# A nanobody against an FMN reductase-like protein, side chain by side chain

Let's begin with the surface that the nanobody covered: a patch of helices, a short stretch of strand and some neighboring loops, where charged and hydrophobic side chains lay close together. It belonged to our target, an NADPH-dependent FMN reductase-like domain-containing protein.

Here is the target: MSEIYTIVSGTNRPGSNTEKVARHYQQVLKSKNITPNFISLEGWKYVDKTPEFVQLESDMLVPATKFIFICPEYNGSIPGVLKLMFDISDYKKVWWGKKALLTGVATGRGGNLRGLEHLTSILHYLRVVVHPNKLPISLVHNLMHGSGDFHDAGTVKAIEMQVEEFIQF

And here is the starting nanobody: EVQLVESGGGLVQPGGSLTLSCAASGFDSSKNYMAWYRQAPGKKRELVAGIVPSGDIYYMDSVKGRFTISRDNAKNSVYLQMNSLRAEDTAVYYCATLIPEDGELHRVWGQGTLVTVSS

Predicted structure:
């Protein structure tokens, strides 16, 4: 059975470093002949399960076999909008038995360690198998051009290795 | 090609009724979220009503009890029955859907139909 990948850019902030990193993961997968689904939470302002979310769920969450979560750390945890996505989803149809790769994004030195562990705990409760290579990207603004392209070779290599490990997972 | 064509707009007195139609082509509207939005002059476009493939329906608070969204799958069409119309309902009404393309959902709009509520 073929794998269906869905990338989630887990912040509602427009123009975020999180989405720029998520687009990099999209390009890495495409370079390996994998076209993922891509979900941005940019501009998400509502707490209710909207009809738009129902369509997104049925087209991009339910069919996915593997998820890649790119998220920042807000106040020591994941962004509230990402938690809302988990809370309003049909959890059995969407999450049970799936696999996930996690990448944290931070402008600070802490690298999103607390946010990544909170996300791991949420996903484990939802019966998602989390890949052990959870990548915290600290000081992300120093590693990318204004365009969002990475210029740091070490970070590019770490992401490539992480993605290749996840493909085999 | 995915297309949405609205019709049924016009001038109506307060308290009157209109039925808007949206004819879809290039996709099966019964398998997609379908919605009506409206845009009054100088305002942002806002969701009025939506219907998902399961049949679940959404209405904005100010139209609940006055507007009814429905679909006719045989005609690949969606309707908005508007009753007890008020001056604040005056707007261009747009039909919309979400179409998957290259792994992302993209919103597709119709050209719009004008509803004017005036005495």

Every structure and outcome I'll describe was predicted by a model, so experiments might tell a different story. Numbering is sequential along each chain, with no antibody scheme. Mutations were always in the binder, and each candidate was made from the running best and compared with it.

## 1. Tyr33Thr

In CDR1, Tyr33 rested against the target's Pro51, Glu52 and Gln55, with a backbone hydrogen bond to Gln55. Under Tyr33Thr, predicted affinity went up, and the mutation was carried forward.

Threonine gave up Glu52 but added hydrogen bonds to Gln55 and the Pro51 backbone, while binder Leu98 gained a backbone hydrogen bond to Gln55. My reading is that a smaller side chain let the binder settle against this helix.

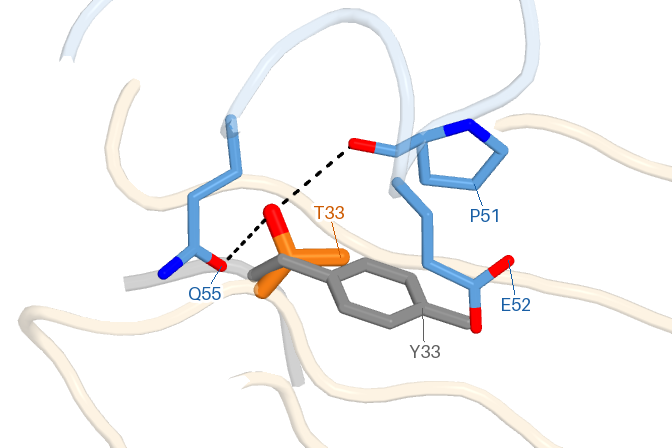
Tyr33Thr, with the old side chain in gray, the new one in orange and target Pro51, Glu52 and Gln55 in blue. Here and below, any dashes link polar atoms that lie close in one sampled model; the text goes by what most predictions agree on, which may be fewer bonds.

## 2. Glu104Leu/Leu105Phe

Over in CDR3, Glu104 formed a salt bridge with target Arg23 and leaned on Phe38, while Leu105 lay against target Leu56 and Met60. Glu104Leu/Leu105Phe, compared with the running best, was predicted to reduce affinity sharply, and was dropped.

No reliable binding arrangement emerged. Losing the charge or crowding in a ring could each have contributed.

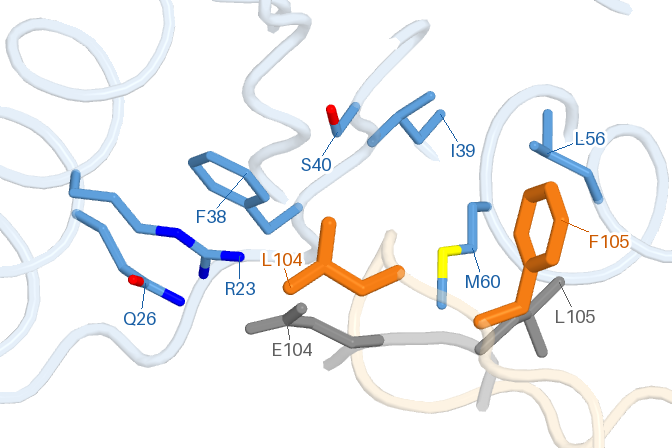
Glu104Leu/Leu105Phe laid onto the earlier design's pose, near target Arg23, Phe38, Leu56 and Met60.

## 3. Gly50Ala

Gly50, in CDR2, only grazed target Pro51. Relative to the running best, Gly50Ala seemed in the model to disfavor complex formation, so glycine stayed.

The new methyl group did contact Pro51, but binder Thr33 lost its hydrogen bond to that proline's backbone, and binder Leu47 came away from target Thr50. Even one extra carbon may have nudged the surfaces apart.

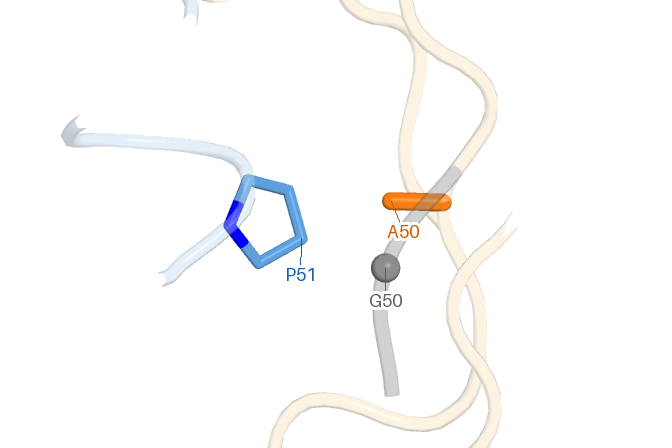
Gly50Ala beside target Pro51.

## 4. Glu104Tyr

This candidate changed Glu104, the partner of target Arg23 and Phe38, on its own. Following Glu104Tyr, the modelled complex was far less stable, and the mutation was discarded.

The binder could not be placed with confidence. You might expect a tyrosine to suit Phe38, but it is bulky and uncharged, and probably could not make up for the salt bridge.

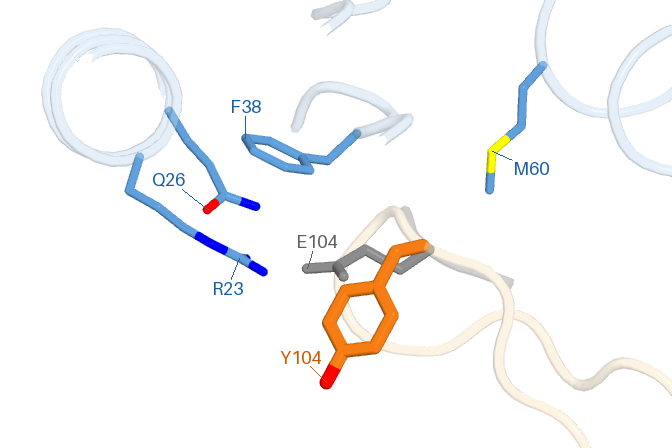
Glu104Tyr with target Arg23, Gln26, Phe38 and Met60.

## 5. Pro100Lys

Pro100, also in CDR3, made only glancing contact with target Gln55 and Asp59. In the Pro100Lys variant, predicted binding was stronger, and this candidate became the running best.

Lysine hydrogen-bonded to the target's Asn37 and Asp59 backbone, and lay against Met60. A long hydrocarbon stem with a donor at its tip plausibly suited that mixed surface. Binder Leu47 lost target Thr50 here too, so that contact appeared dispensable.

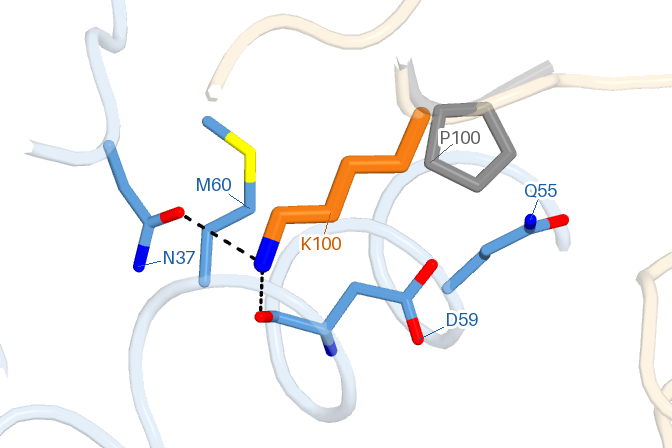
Pro100Lys with target Asn37, Gln55, Asp59 and Met60.

## 6. Tyr58Phe

Back in CDR2, Tyr58 sat against target Pro51. For Tyr58Phe, predicted affinity came back essentially flat, and tyrosine was retained.

Phenylalanine touched the target's Thr50 and Val54 as well as Pro51, without a clear benefit. I take it that the ring did the packing and the hydroxyl mattered little.

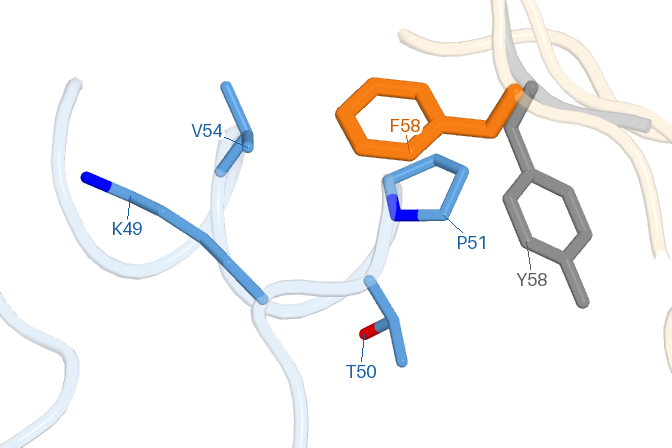
Tyr58Phe with target Lys49, Thr50, Pro51 and Val54.

## 7. Asp102Thr

Asp102, in CDR3, made a salt bridge with target Lys30. Under Asp102Thr, computed affinity held about steady, and the running best stood.

Threonine lost the bridge and merely brushed target Thr35 and Pro36. Why so little cost? The contacts don't say, though a salt bridge can be worth little when water competes for both charges.

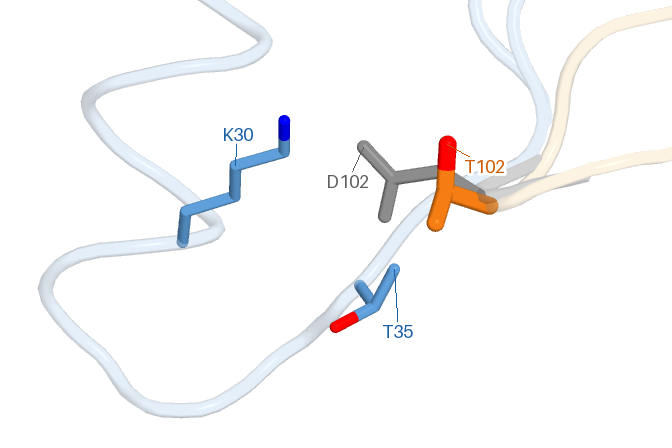
Asp102Thr with target Lys30 and Thr35.

## 8. Val52Thr/Arg107Glu

The binder's Val52, in CDR2, covered target Pro51 and Val54, while Arg107, in CDR3, paired with the target's Glu52. Val52Thr/Arg107Glu was predicted to reduce affinity greatly, and neither mutation was kept.

Threonine scarcely reached Pro51, and Glu107 paired with target Lys45 in place of Glu52. Binder Asn32 lost a hydrogen bond to target Gln55, although a like-charge encounter between binder Lys44 and target Lys45 also disappeared. I suspect the charge reversal near Glu52, but this pair could not establish that.

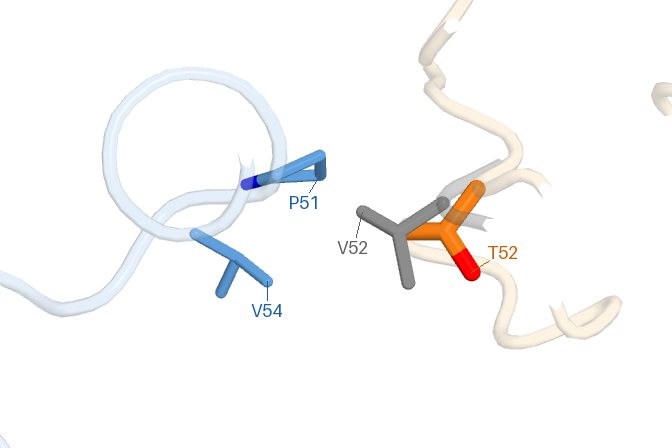
Val52Thr with target Pro51 and Val54.

## 9. Gly103Leu

Gly103 joined CDR3 to the target's strand through a backbone-to-backbone hydrogen bond with Phe38. Relative to the running best, Gly103Leu seemed to disfavor the predicted complex, and it was set aside.

That hydrogen bond survived, and leucine added packing against target Thr35, Pro36 and Asn37, so the contacts don't explain the result. Perhaps the loop needed a backbone shape that glycine adopts more easily.

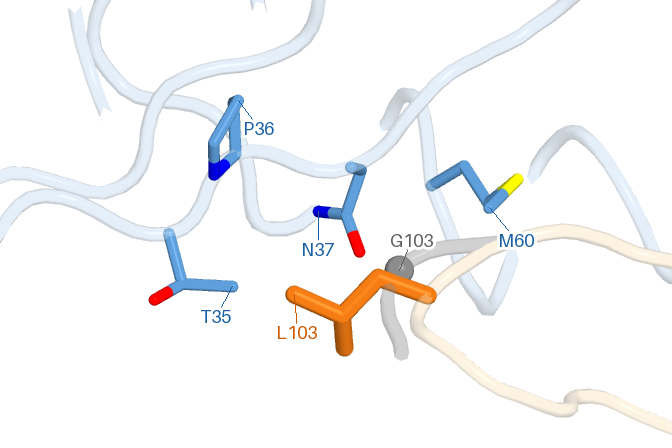
Gly103Leu with target Thr35, Pro36, Asn37 and Met60.

## 10. Val52Ile/Leu98Asp

Val52, you'll recall, touched target Pro51 and Val54. Leu98, in CDR3, lay across target Glu52 and Gln55, with a backbone hydrogen bond to the latter. Following Val52Ile/Leu98Asp, the computed complex was less stable, and the running best remained.

Isoleucine kept only Val54, and aspartate hardly met Gln55. Binder Asn32 and Thr33 lost hydrogen bonds to Gln55 and Pro51, respectively, though binder Leu105 picked up target Asp59. An acid near Glu52 may have been unwelcome, but neither mutation was tested alone.

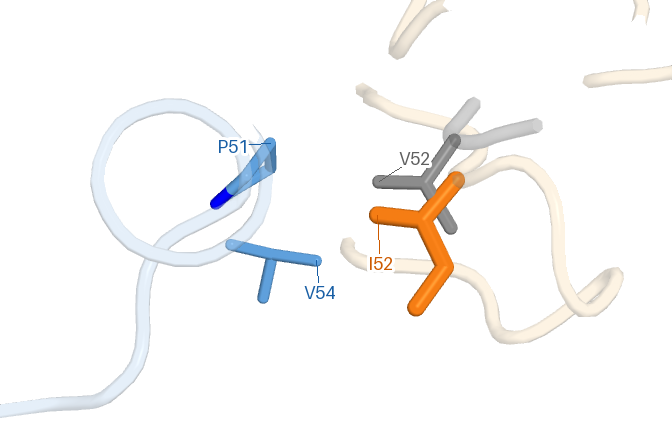
Val52Ile with target Pro51 and Val54.

## 11. Glu104Ser

By now, Glu104 hydrogen-bonded to target Gln26 besides engaging Arg23 and Phe38. In the Glu104Ser variant, modelled binding was weaker than in the running best, so glutamate stayed.

Serine traded those contacts for a hydrogen bond to the Phe38 backbone, and binder Lys100 let go of the target's Asp59 backbone. With small and large replacements both faring worse, glutamate's charge and reach were probably what counted.

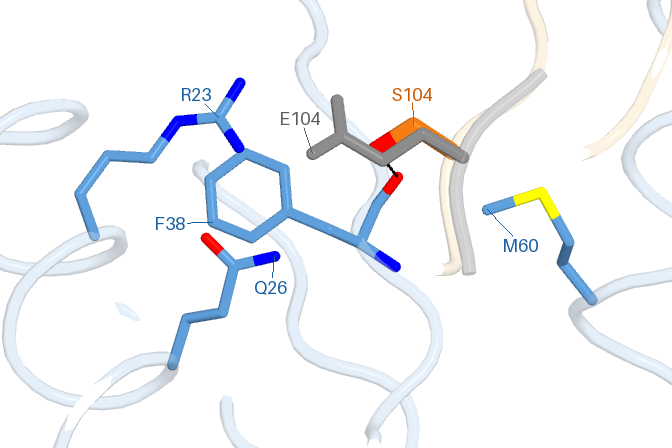
Glu104Ser with target Arg23, Gln26, Phe38 and Met60.

## 12. Asn32Ser/Leu98Asn

Asn32, in CDR1, hydrogen-bonded to target Gln55, and Leu98 rested on both that glutamine and target Glu52. For Asn32Ser/Leu98Asn, predicted affinity came back lower, and the pair was dropped.

Serine was almost out of reach of Gln55, and Asn98 kept only the backbone hydrogen bond. Notice that binder Thr33, itself unchanged, lost its hydrogen bonds to target Pro51 and Gln55. That suggests these residues seated the helix together.

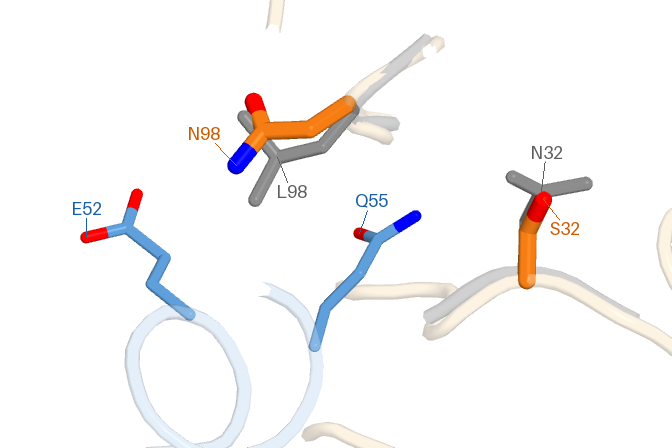
Asn32Ser/Leu98Asn with target Glu52 and Gln55.

## 13. Thr33Ala/Arg107Lys

Thr33 held target Pro51 and Gln55 through packing and hydrogen bonds, and Arg107 bridged to target Glu52. Under Thr33Ala/Arg107Lys, predicted affinity rose, and both mutations entered the running best.

Alanine kept the packing and the backbone hydrogen bond to Gln55 but shed threonine's other hydrogen bonds. Lysine preserved the salt bridge, and binder Asn32 switched from hydrogen bonding to packing against Gln55. Those contacts don't explain the gain, and I can't credit either mutation alone. They do suggest that smallness mattered more than a hydroxyl at position 33.

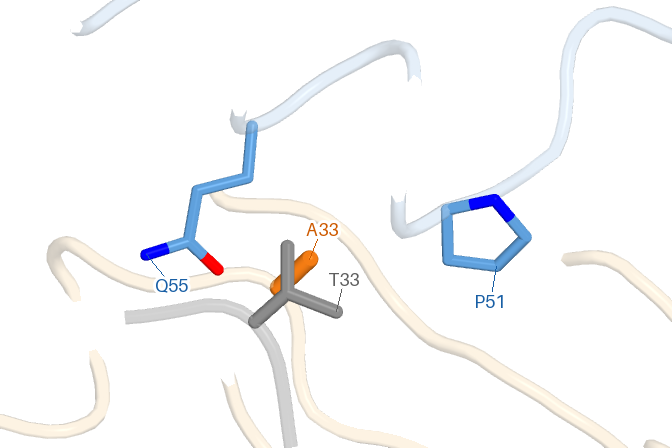
Thr33Ala with target Pro51 and Gln55.

## 14. Val52Thr/Pro53Ala

Val52 still sat on target Pro51 and Val54, while its CDR2 neighbor Pro53 had no lasting contact with the target. Val52Thr/Pro53Ala was predicted to roughly preserve affinity, and was not adopted.

This time threonine, similar in shape to valine, kept both contacts, and alanine found no steady partner. That makes Arg107Glu the likelier culprit in candidate 8, although the backgrounds differed.

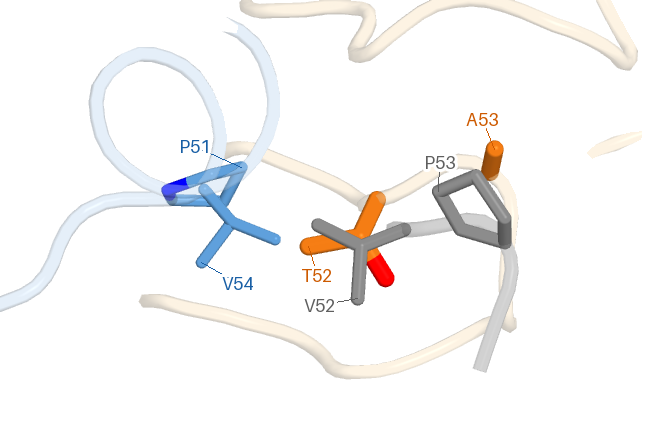
Val52Thr/Pro53Ala with target Pro51 and Val54.

## 15. Gly50Ile

Here Gly50, just skimming target Pro51, became isoleucine. Relative to the running best, Gly50Ile seemed in the model to strongly disfavor complex formation, and it was rejected.

Isoleucine packed against Pro51, but the binder's Asn32, Ala33 and Leu98 lost their packing on the target's Gln55, Pro51 and Glu52, respectively. It probably acted as a wedge, and a thicker one than alanine.

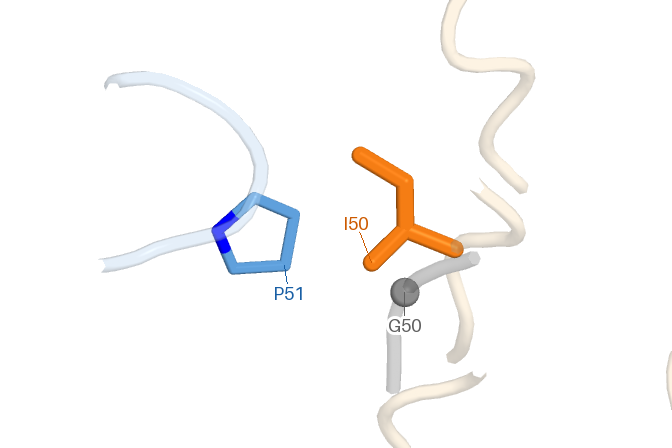
Gly50Ile beside target Pro51.

## 16. Asp102Thr

Asp102, still paired with target Lys30, was replaced again, now alongside binder Ala33 and Lys107. Following Asp102Thr, the predicted complex was about equally stable, and aspartate stayed.

Threonine once more made only faint contact with target Thr35 and Pro36, and binder Leu98 lost its backbone hydrogen bond to target Gln55. The Lys30 bridge thus looked optional in both backgrounds.

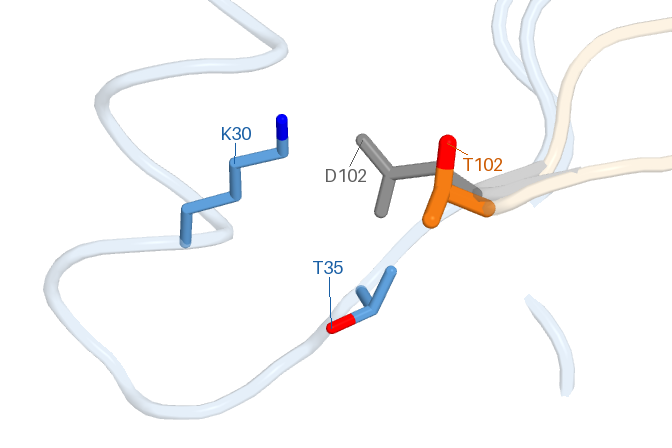
Asp102Thr near target Lys30 and Thr35.

## 17. Gly50Leu/Gly103Arg

This candidate replaced both Gly50, at the fringe of target Pro51, and Gly103, the backbone partner of target Phe38. In the Gly50Leu/Gly103Arg variant, computed binding was far weaker than in the running best, and both glycines were retained.

There was no trustworthy arrangement from which to read contacts. The result agreed with the earlier costs of enlarging either glycine, without showing how to divide the blame.

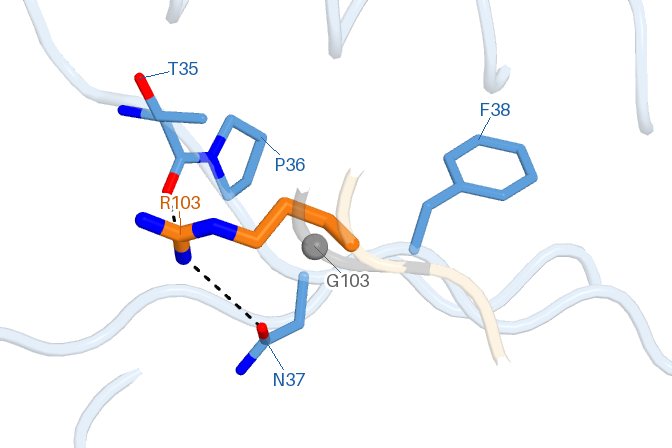
Gly103Arg with target Thr35, Pro36, Asn37 and Phe38.

## What this target wants from a binder

The overall best was candidate 13, carrying Tyr33Ala/Pro100Lys/Arg107Lys relative to the start. It was predicted to bind far better than the starting nanobody, with a confidently modelled interface.

Here is its sequence: EVQLVESGGGLVQPGGSLTLSCAASGFDSSKNAMAWYRQAPGKKRELVAGIVPSGDIYYMDSVKGRFTISRDNAKNSVYLQMNSLRAEDTAVYYCATLIKEDGELHKVWGQGTLVTVSS

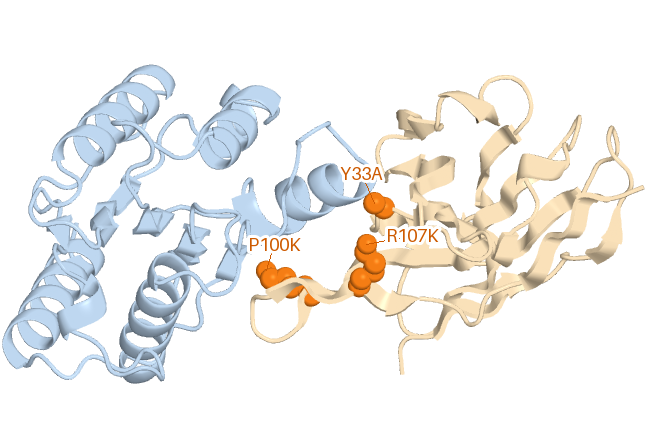
The whole final complex, with the target in pale blue, the binder in pale orange and the side chains that differ from the start as orange spheres.

So what should you take away? At the target helix bearing Pro51, Glu52 and Gln55, the predictions favored a close fit: a small residue at binder position 33, glycine at 50, and a positive charge at 107 facing Glu52. They also favored keeping binder Asn32 and Leu98, though that evidence, like the evidence for 107, came from paired mutations.

Along the rest of CDR3, they favored lysine at 100 reaching target Asn37, Asp59 and Met60, glycine at 103 beside the strand, and glutamate at 104 facing target Arg23. Binder Leu105 covered target Leu56 and Met60, but was never changed alone. There was more freedom at binder positions 58, which accepted either ring tried, and 102, which accepted threonine, as did 52 when paired with Ala53.

What the predictions discouraged was enlarging either glycine or removing the charge at 104 and, more tentatively, putting a short polar residue at 98 or an acid at 107. Above all, they favored side chains that fitted this surface while leaving their neighbors well seated.